# Minibinder variants against bacterial osmotically inducible protein C

The target is bacterial osmotically inducible protein C.

Target sequence: MTSDIPNHQPTHPSMPTRSADATWTGNLPDGSGTMQLESGAYEGAYSFRSRFEDGDGSNPEELIAAAHAGCYSMALSNVLAEAGHDPESVNTTADVTLQMVEGDPTITGIHLTTEASVPGLDADTFDEHAAAAKEGCPVSKALAGTEITLDASLT

Starting binder sequence: GYYSEKDLAELAKRLRGMTRDQIFKVFFPVFLEFMADGKALKAEFKQIAKDNGGKATPEQRADYDRRQDALGANYEKVEAIFRQAAREAKKREQ

The predicted pose of the binder on its target:
Amino acid sequence: MTSDIPNHQPTHPSMPTRSADATWTGNLPDGSGTMQLESGAYEGAYSFRSRFEDGDGSNPEELIAAAHAGCYSMALSNVLAEAGHDPESVNTTADVTLQMVEGDPTITGIHLTTEASVPGLDADTFDEHAAAAKEGCPVSKALAGTEITLDASLT
Amino acid sequence: GYYSEKDLAELAKRLRGMTRDQIFKVFFPVFLEFMADGKALKAEFKQIAKDNGGKATPEQRADYDRRQDALGANYEKVEAIFRQAAREAKKREQ
């Protein structure tokens, strides 16, 4: 009989919900919008021209790029630390590709370029950790519908 | 809208000397035309598959894929011309 086995009591809570707002005013070609983070860390204007042409302002694709680059850098740092390495830095660039697919603008791919400073770590072991971080990163999992590629190196 | 190599050359020539705002006003209708054309191809293919008992033949699928790929590649060439023209106009305005 297993009735005397104590129930595991999970800790609560561990994962907050995060939000952002956007407002669009006007029609698509002449209108404009703003995006803002709940934290107040970012607020920016955007438009059709900043997204699909060479216009000033922000765009949704670069916010996705920032989120992925940030998440990947944290994930790689953690993977390295769990493996007993002490990273000095992790620098990641994410390039988000928007293409016309069947008449719809579609995010099709994300390329991550990462450089890390990790004293005492060999390149082959680093490559294994970098690949694991790509797979384990929550933003990579959320964007699995895109083609995600990685170019990672030690400095 | 499909643009031949001659059409691309004429487009680039037309855009020379335009302001950023003028280039944008030309670009937006072209962007919408490519969206509409890609969606029309998809709707056509869906009807072909429906008329064929719910499944397109391999030849019908290959033709659809080829036409969509050609349209997408053509859009990339067109977009590049508009983007280059806008960059050049930005430099003149600085």

All structures and effects on binding described here are computed predictions, and none has been measured.

## The aromatic patch and the Glu102 loop

The first variant has arginine in place of the binder's Phe31, phenylalanine in place of Tyr64 and lysine in place of Arg87. In the starting design, which is the initial baseline, Phe31 rests against target Phe48, Phe52, Met100 and Pro105, Tyr64 hydrogen bonds to target Glu102, and Arg87 only grazes target Asp54. This variant is predicted to bind far less tightly than the baseline and is set aside. It has no reliably modelled binding position. Placing a charge among nonpolar side chains is a plausible cause, although position 64 also loses its hydroxyl and the effects cannot be separated.

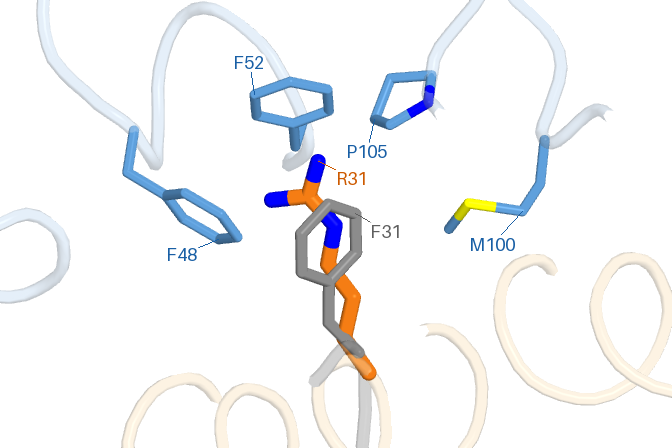
Arginine in place of Phe31, overlaid on the earlier design's pose beside target Phe48, Phe52, Met100 and Pro105, with the old side chain gray, the new one orange and target residues blue. Throughout, dashed lines are the polar contacts of just the one model drawn; the text goes by what most predictions agree on, which may be fewer bonds.

The next variant combines glutamate in place of Arg20 with arginine in place of Phe28, both on the binder's helix 2. Arg20 forms a salt bridge with target Asp56 and a backbone hydrogen bond to target Arg49, despite their like charges, while Phe28 lies against target Leu28, Pro29 and Phe48. The modelled interface binds worse, and the baseline stays. Glu20 hardly reaches Arg49, and Arg28 retains only Phe48. New contacts elsewhere, including one from binder Leu32 to target Pro29, apparently do not offset the lost polar pairing and aromatic packing.

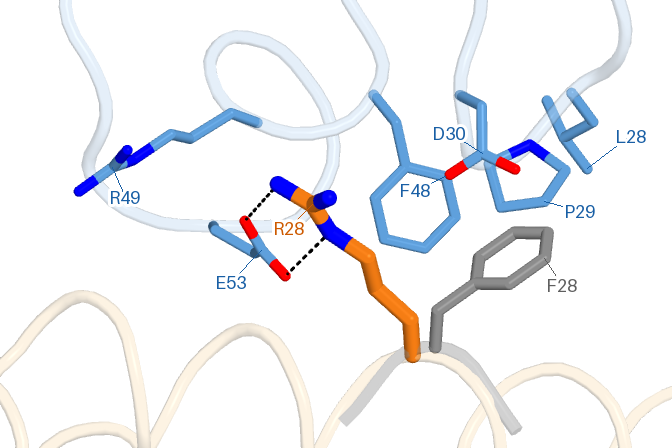
Arginine in place of Phe28, with nearby target residues including Leu28, Pro29 and Phe48.

On helix 3, tryptophan in place of Tyr64 alters only the hydrogen bond partner of target Glu102. Predicted affinity after this mutation stands below that of the baseline, so the tyrosine remains. Trp64 lies against Glu102 without bonding to it, which suggests that the carboxylate gains more from a well-placed hydroxyl than from a larger ring.

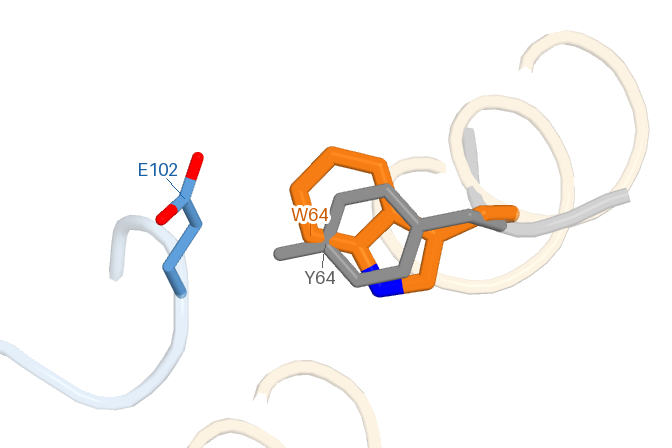
Tryptophan in place of Tyr64, beside target Glu102.

Tyrosine in place of Phe27 adds a hydroxyl to a binder ring that contacts target Phe48 and Phe52. Against the baseline, it likely ties on binding, and it is not adopted. Tyr27 packs against Phe48 and target Glu53 and hydrogen bonds to the backbone of Phe52. The new interactions may simply balance the lost packing against Phe52.

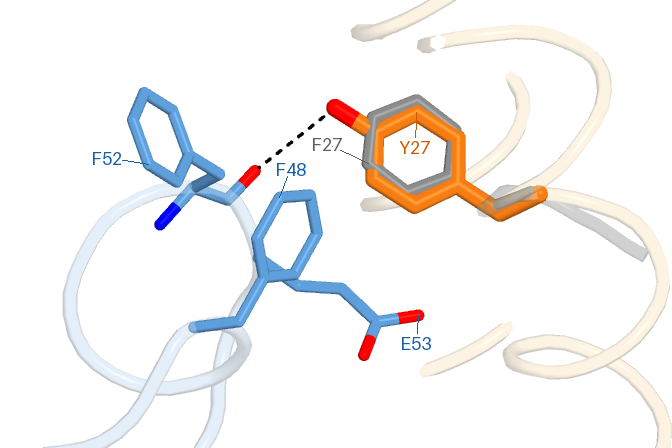
Tyrosine in place of Phe27, near target Phe48, Phe52 and Glu53.

Tyrosine in place of Phe24 is then paired with tryptophan in place of Phe27. Binder Phe24 touches target Pro29, Phe48, Arg49 and Glu53, and Phe27 touches Phe48 and Phe52. The variant is expected to bind less tightly than the baseline and is dropped. Tyr24 hydrogen bonds to the backbone of Pro29 but packs only against Arg49, while Trp27 keeps the old partners and adds Glu53. Binder Glu79 comes close to the like-charged Glu53, and the links from binder Glu76 to target Gln99 and from binder Lys90 to target Asp56 disappear. Together, the larger rings may shift how the binder sits.

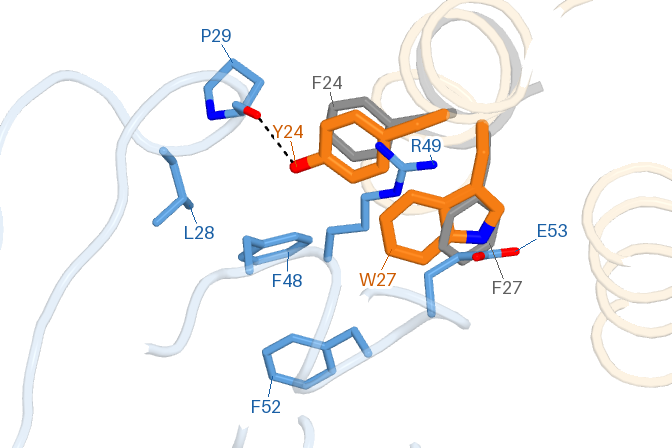
Tyrosine in place of Phe24 and tryptophan in place of Phe27, near target Pro29, Phe48, Arg49, Phe52 and Glu53.

## Phe52, Met100 and the flanking loops

Tyrosine in place of Phe31 modifies the binder ring that sits among target Phe48, Phe52, Met100 and Pro105. For this variant the interface is predicted to bind better, and it becomes the baseline. Tyr31 gives up Pro105 but keeps the other partners. On helix 3, binder Arg83 now packs against Phe52 and hydrogen bonds to its backbone, and Arg87 pairs with target Asp54, although Arg20 loses Asp56 and Phe24 loses Glu53. The hydroxyl has no evident target partner, so the benefit may come indirectly from a small adjustment of the interface.

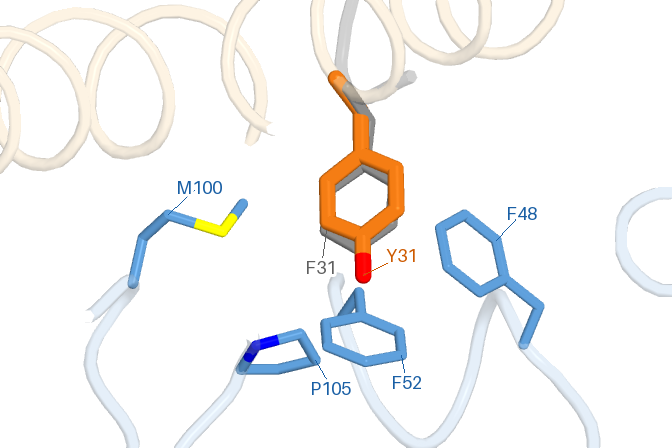
Tyrosine in place of Phe31, among target Phe48, Phe52, Met100 and Pro105.

The following variant carries tyrosine in place of Phe28, histidine in place of Lys39 and leucine in place of Ala86. Binder Phe28 contacts target Leu28, Pro29 and Phe48; Lys39 lies against target Gly103 and forms a salt bridge with Asp104; and Ala86 scarcely reaches target Glu53. Computed affinity stands above that of the baseline, and all three mutations are carried forward. Tyr28 retains Pro29 and Phe48. His39 still rests on Gly103 and hydrogen bonds to both its backbone and Asp104, and Leu86 packs against Glu53. Binder Glu79 also meets target Phe52, while Phe24 trades Pro29 and Phe48 for Glu53. A closer fit at either flanking loop could explain the gain, but no single mutation can be credited.

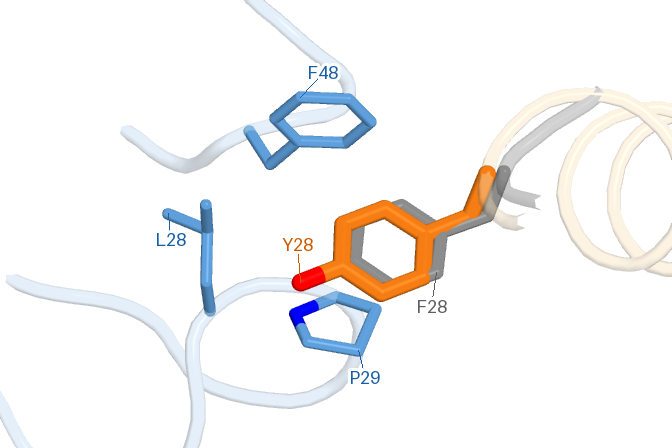
Tyrosine in place of Phe28, near target Leu28, Pro29 and Phe48.

Phenylalanine in place of Arg83 changes a binder residue that, in this baseline, only brushes target Phe52 and Asp54. The mutation likely loses on binding and is not kept. Phe83 does pack against Phe52, but binder Glu79 ceases to. The ring may merely displace its neighbor while removing a positive charge that suits the acidic loop.

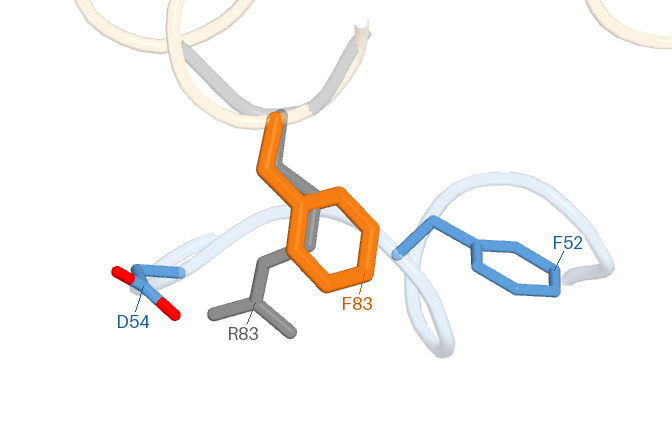
Phenylalanine in place of Arg83, near target Phe52 and Asp54.

Proline in place of Tyr75 falls within helix 3, where the tyrosine leans on target Met100. This variant is predicted to bind far less tightly than the baseline and is discarded. Pro75 makes no lasting contact with the target. Proline lacks the backbone NH needed for helical hydrogen bonding, so distortion of the helix may compound the loss of the ring.

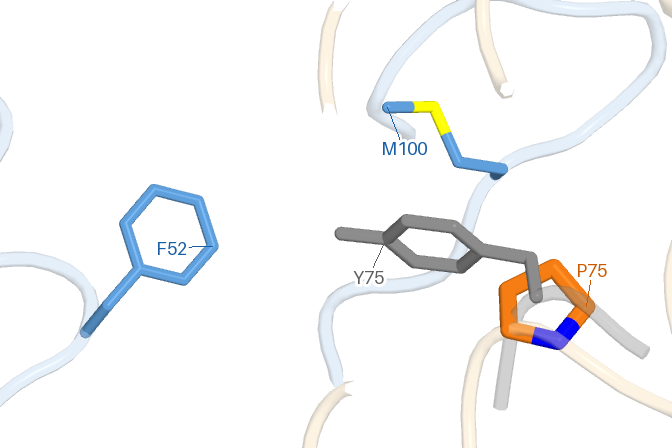
Proline in place of Tyr75, with target Phe52 and Met100.

Methionine in place of Glu79 removes the charge from a binder side chain lying against target Phe52. The modelled interface binds worse, and the glutamate stays. Met79 still touches Phe52, but binder Phe24 no longer does, and the hydrogen bond from binder Glu76 to target Gln99 is lost. A more hydrophobic residue offers no apparent advantage here and may unsettle the surrounding contacts.

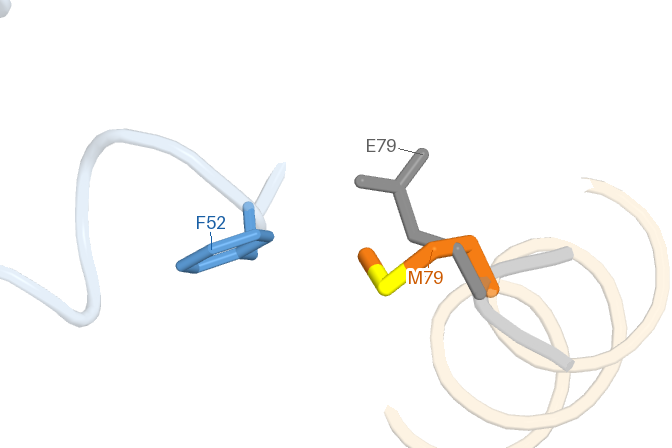
Methionine in place of Glu79, beside target Phe52.

## The helix 2 face and outlying positions

Tryptophan in place of Phe24 is combined with lysine in place of His39, which restores the starting residue there. Binder Phe24 now contacts target Arg49, Phe52 and Glu53, and His39 hydrogen bonds to the target's Gly103 backbone and Asp104. Expected affinity stands below that of the baseline, and neither mutation is kept. Trp24 hydrogen bonds to the backbone of target Pro29 and packs against Phe48, Arg49 and Phe52, but binder Phe27 loses Phe48. Lys39 recovers the salt bridge with Asp104 and lacks the backbone bond. Either crowding by the tryptophan or loss of the histidine could be responsible.

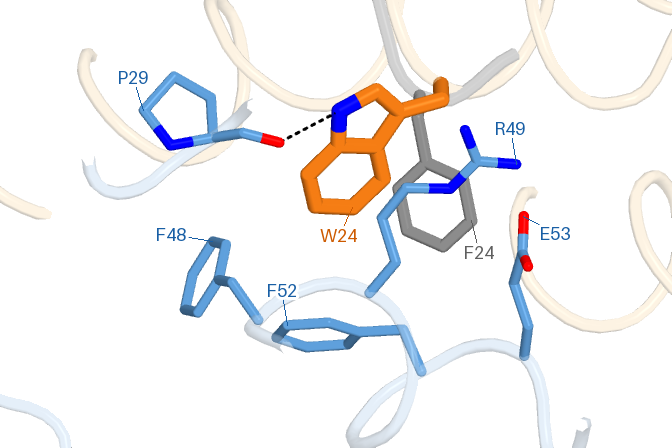
Tryptophan in place of Phe24, near target Pro29, Phe48, Arg49, Phe52 and Glu53.

Lysine in place of the binder's Ala49 and glutamine in place of its Lys77 alter positions with no persistent target contact. Against the baseline, this pair likely wins on binding, and the variant becomes the new baseline. Neither new side chain engages the target steadily, so the contacts do not explain the result. An effect on the binder's own helices or charge distribution is possible.

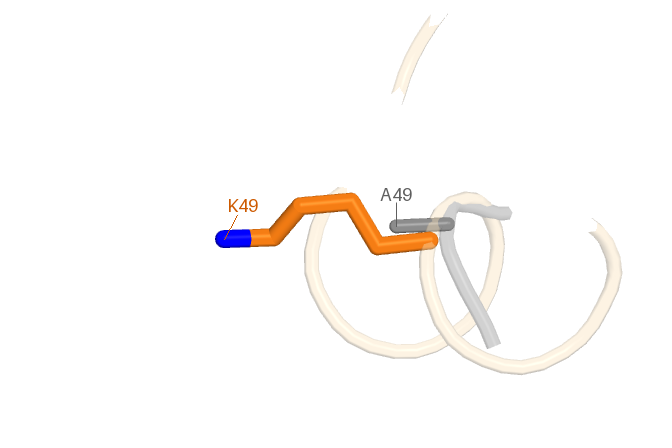
Lysine in place of the binder's Ala49, with no target residue close enough to be drawn.

Another variant has tyrosine in place of Asp21, proline in place of Tyr31 and histidine in place of Gln68. Binder Asp21 forms a salt bridge with target Arg49, Tyr31 contacts target Phe48, Phe52 and Met100, and Gln68 lies against target Glu102. The variant is predicted to bind far less tightly than the baseline and is set aside. Its placement on the target is uncertain. Proline probably disrupts helix 2 as well as removing a central ring, though the lost salt bridge and the histidine may contribute.

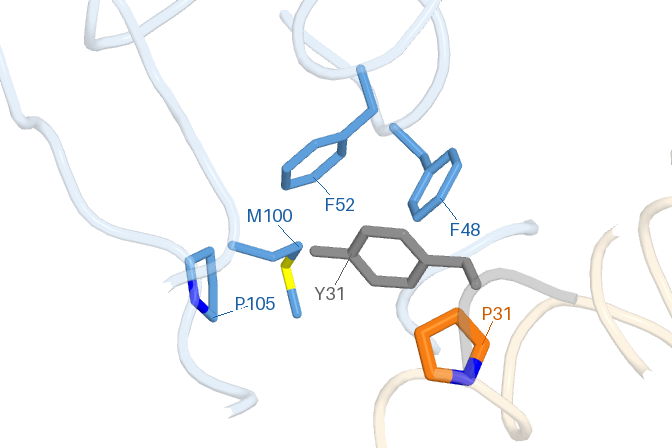
Proline in place of Tyr31, with target Phe48, Phe52, Met100 and Pro105.

Tryptophan in place of Phe24 appears again, now with glutamate in place of Tyr31. The original binder rings share target Phe52, with Phe24 also touching Arg49 and Glu53, and Tyr31 touching Phe48 and Met100. The interface is predicted to bind far worse, and the baseline holds. No dependable binding arrangement emerges. Since the earlier Trp24 variant keeps a defined interface, suspicion falls on burying a carboxylate at position 31, echoing the arginine tried there.

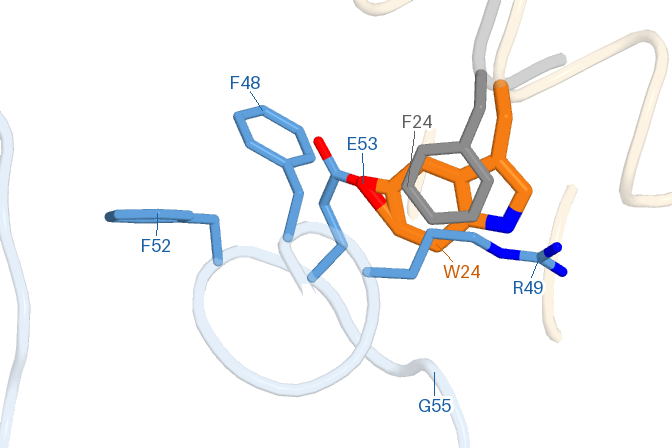
Tryptophan in place of Phe24, with nearby target residues including Phe48, Arg49, Phe52 and Glu53.

## Side chains around Phe48 and Phe52

Aspartate in place of Glu79 keeps the charge but shortens the binder side chain resting on target Phe52. Computed affinity stands below that of the baseline, so the mutation is dropped. Asp79 hardly reaches Phe52, and binder Arg83 loses the salt bridge it makes with target Asp54 in this baseline. Taken with the methionine result, this suggests that both the reach and the polar end of glutamate matter.

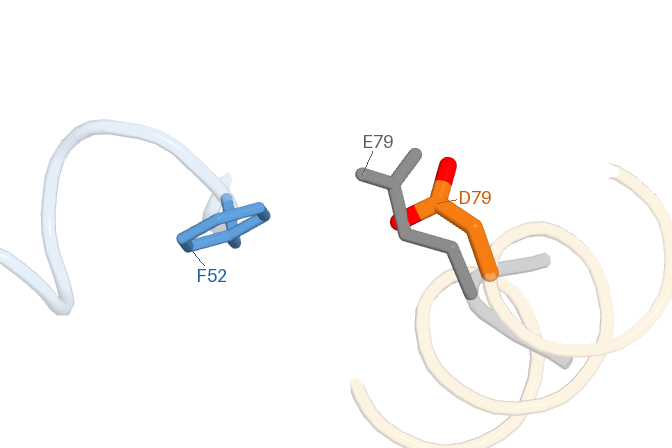
Aspartate in place of Glu79, beside target Phe52.

Tyrosine in place of Phe27 is tested on the current baseline, where the binder's phenylalanine still contacts target Phe48 and Phe52. This time it likely loses on binding, and Phe27 stays. Tyr27 touches both target rings but lacks the backbone hydrogen bond seen earlier. A hydroxyl shielded from water without a partner could account for the difference between a tie and a loss.

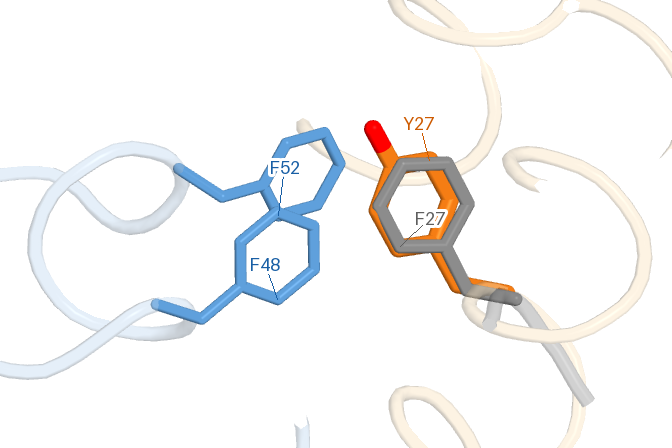
Tyrosine in place of Phe27, beside target Phe48 and Phe52.

Serine in place of Arg20 is combined with tryptophan in place of Phe24 and phenylalanine in place of Tyr31. Binder Arg20 now pairs with target Glu53, Phe24 contacts target Arg49, Phe52 and Glu53, and Tyr31 contacts target Phe48, Phe52 and Met100. The variant is expected to bind less tightly than the baseline and is not adopted. Ser20 hydrogen bonds to Arg49, binder Lys90 takes over the pairing with Glu53, and Phe31 regains target Pro105. Trp24 again reaches the Pro29 backbone and Phe48 while Phe27 loses Phe48. That recurring displacement and the reversal of the favorable Tyr31 mutation are both plausible costs.

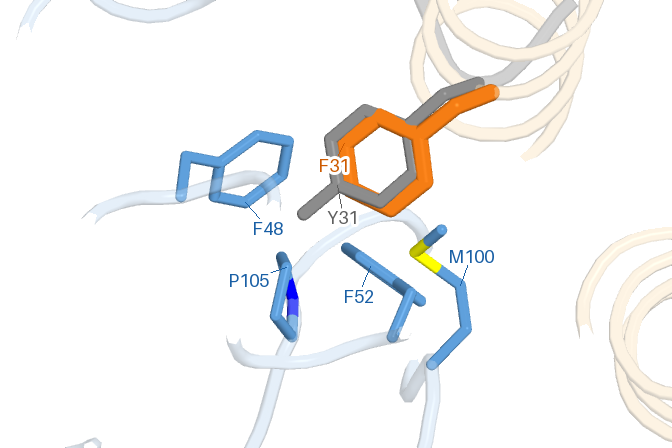
Phenylalanine in place of Tyr31, among target Phe48, Phe52, Met100 and Pro105.

Leucine in place of Phe24 substitutes a smaller aliphatic group for the binder ring touching target Arg49, Phe52 and Glu53. The modelled interface binds worse, and the baseline is unchanged. Leu24 contacts Phe48 and Arg49 but neither Phe52 nor Glu53. Binder Tyr28 gains target Leu28, while binder Arg20 sits near the like-charged Arg49. Leucine appears to keep the hydrophobicity without covering the same surface as the flat ring.

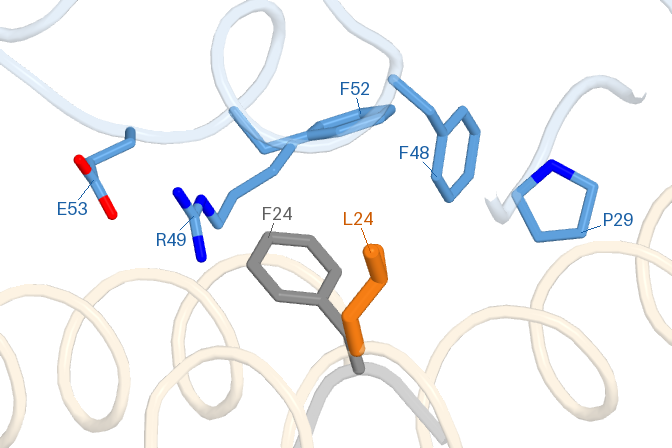
Leucine in place of Phe24, near target Pro29, Phe48, Arg49, Phe52 and Glu53.

## The complex as a whole

The best design overall differs from the start at binder Tyr28, Tyr31, His39, Lys49, Gln77 and Leu86. It is predicted to bind far better than the starting design, through a confidently modelled interface.

Final binder sequence: GYYSEKDLAELAKRLRGMTRDQIFKVFYPVYLEFMADGHALKAEFKQIKKDNGGKATPEQRADYDRRQDALGANYEQVEAIFRQALREAKKREQ

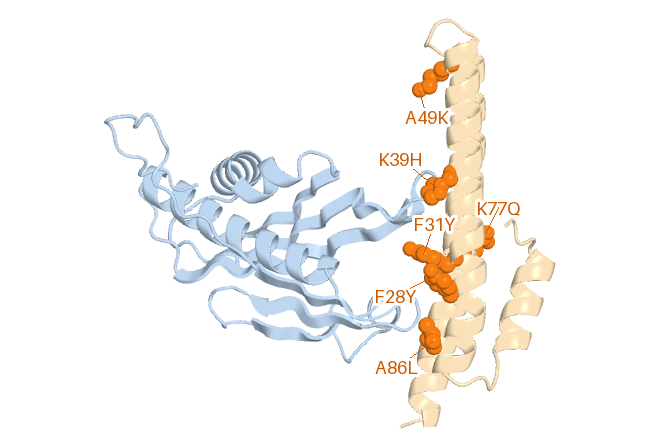
The final complex, with the target pale blue, the binder pale orange and side chains that differ from the start shown as orange spheres.

The predictions favor aromatic coverage of the target's Phe48, Phe52 and Met100, with phenylalanine at binder positions 24 and 27 and tyrosine at 31 and 75. Tyrosine at 28, histidine at 39 and leucine at 86 are favored as a group, as are lysine at 49 and glutamine at 77, which lie outside the interface.

Around this center, the favored binder residues are mostly polar: Asp21 opposite target Arg49, Arg20 and Arg83 opposite target Glu53 and Asp54, Tyr64 and Lys42 opposite target Glu102, and a full-length glutamate at 79 against target Phe52. The predictions argue against charge at position 31, proline within either contacting helix, and replacing the polar residues at 64, 79 or 83 with more hydrophobic ones. Changing the size of the side chains at 24 and 27 brings no predicted gain in any variant tried.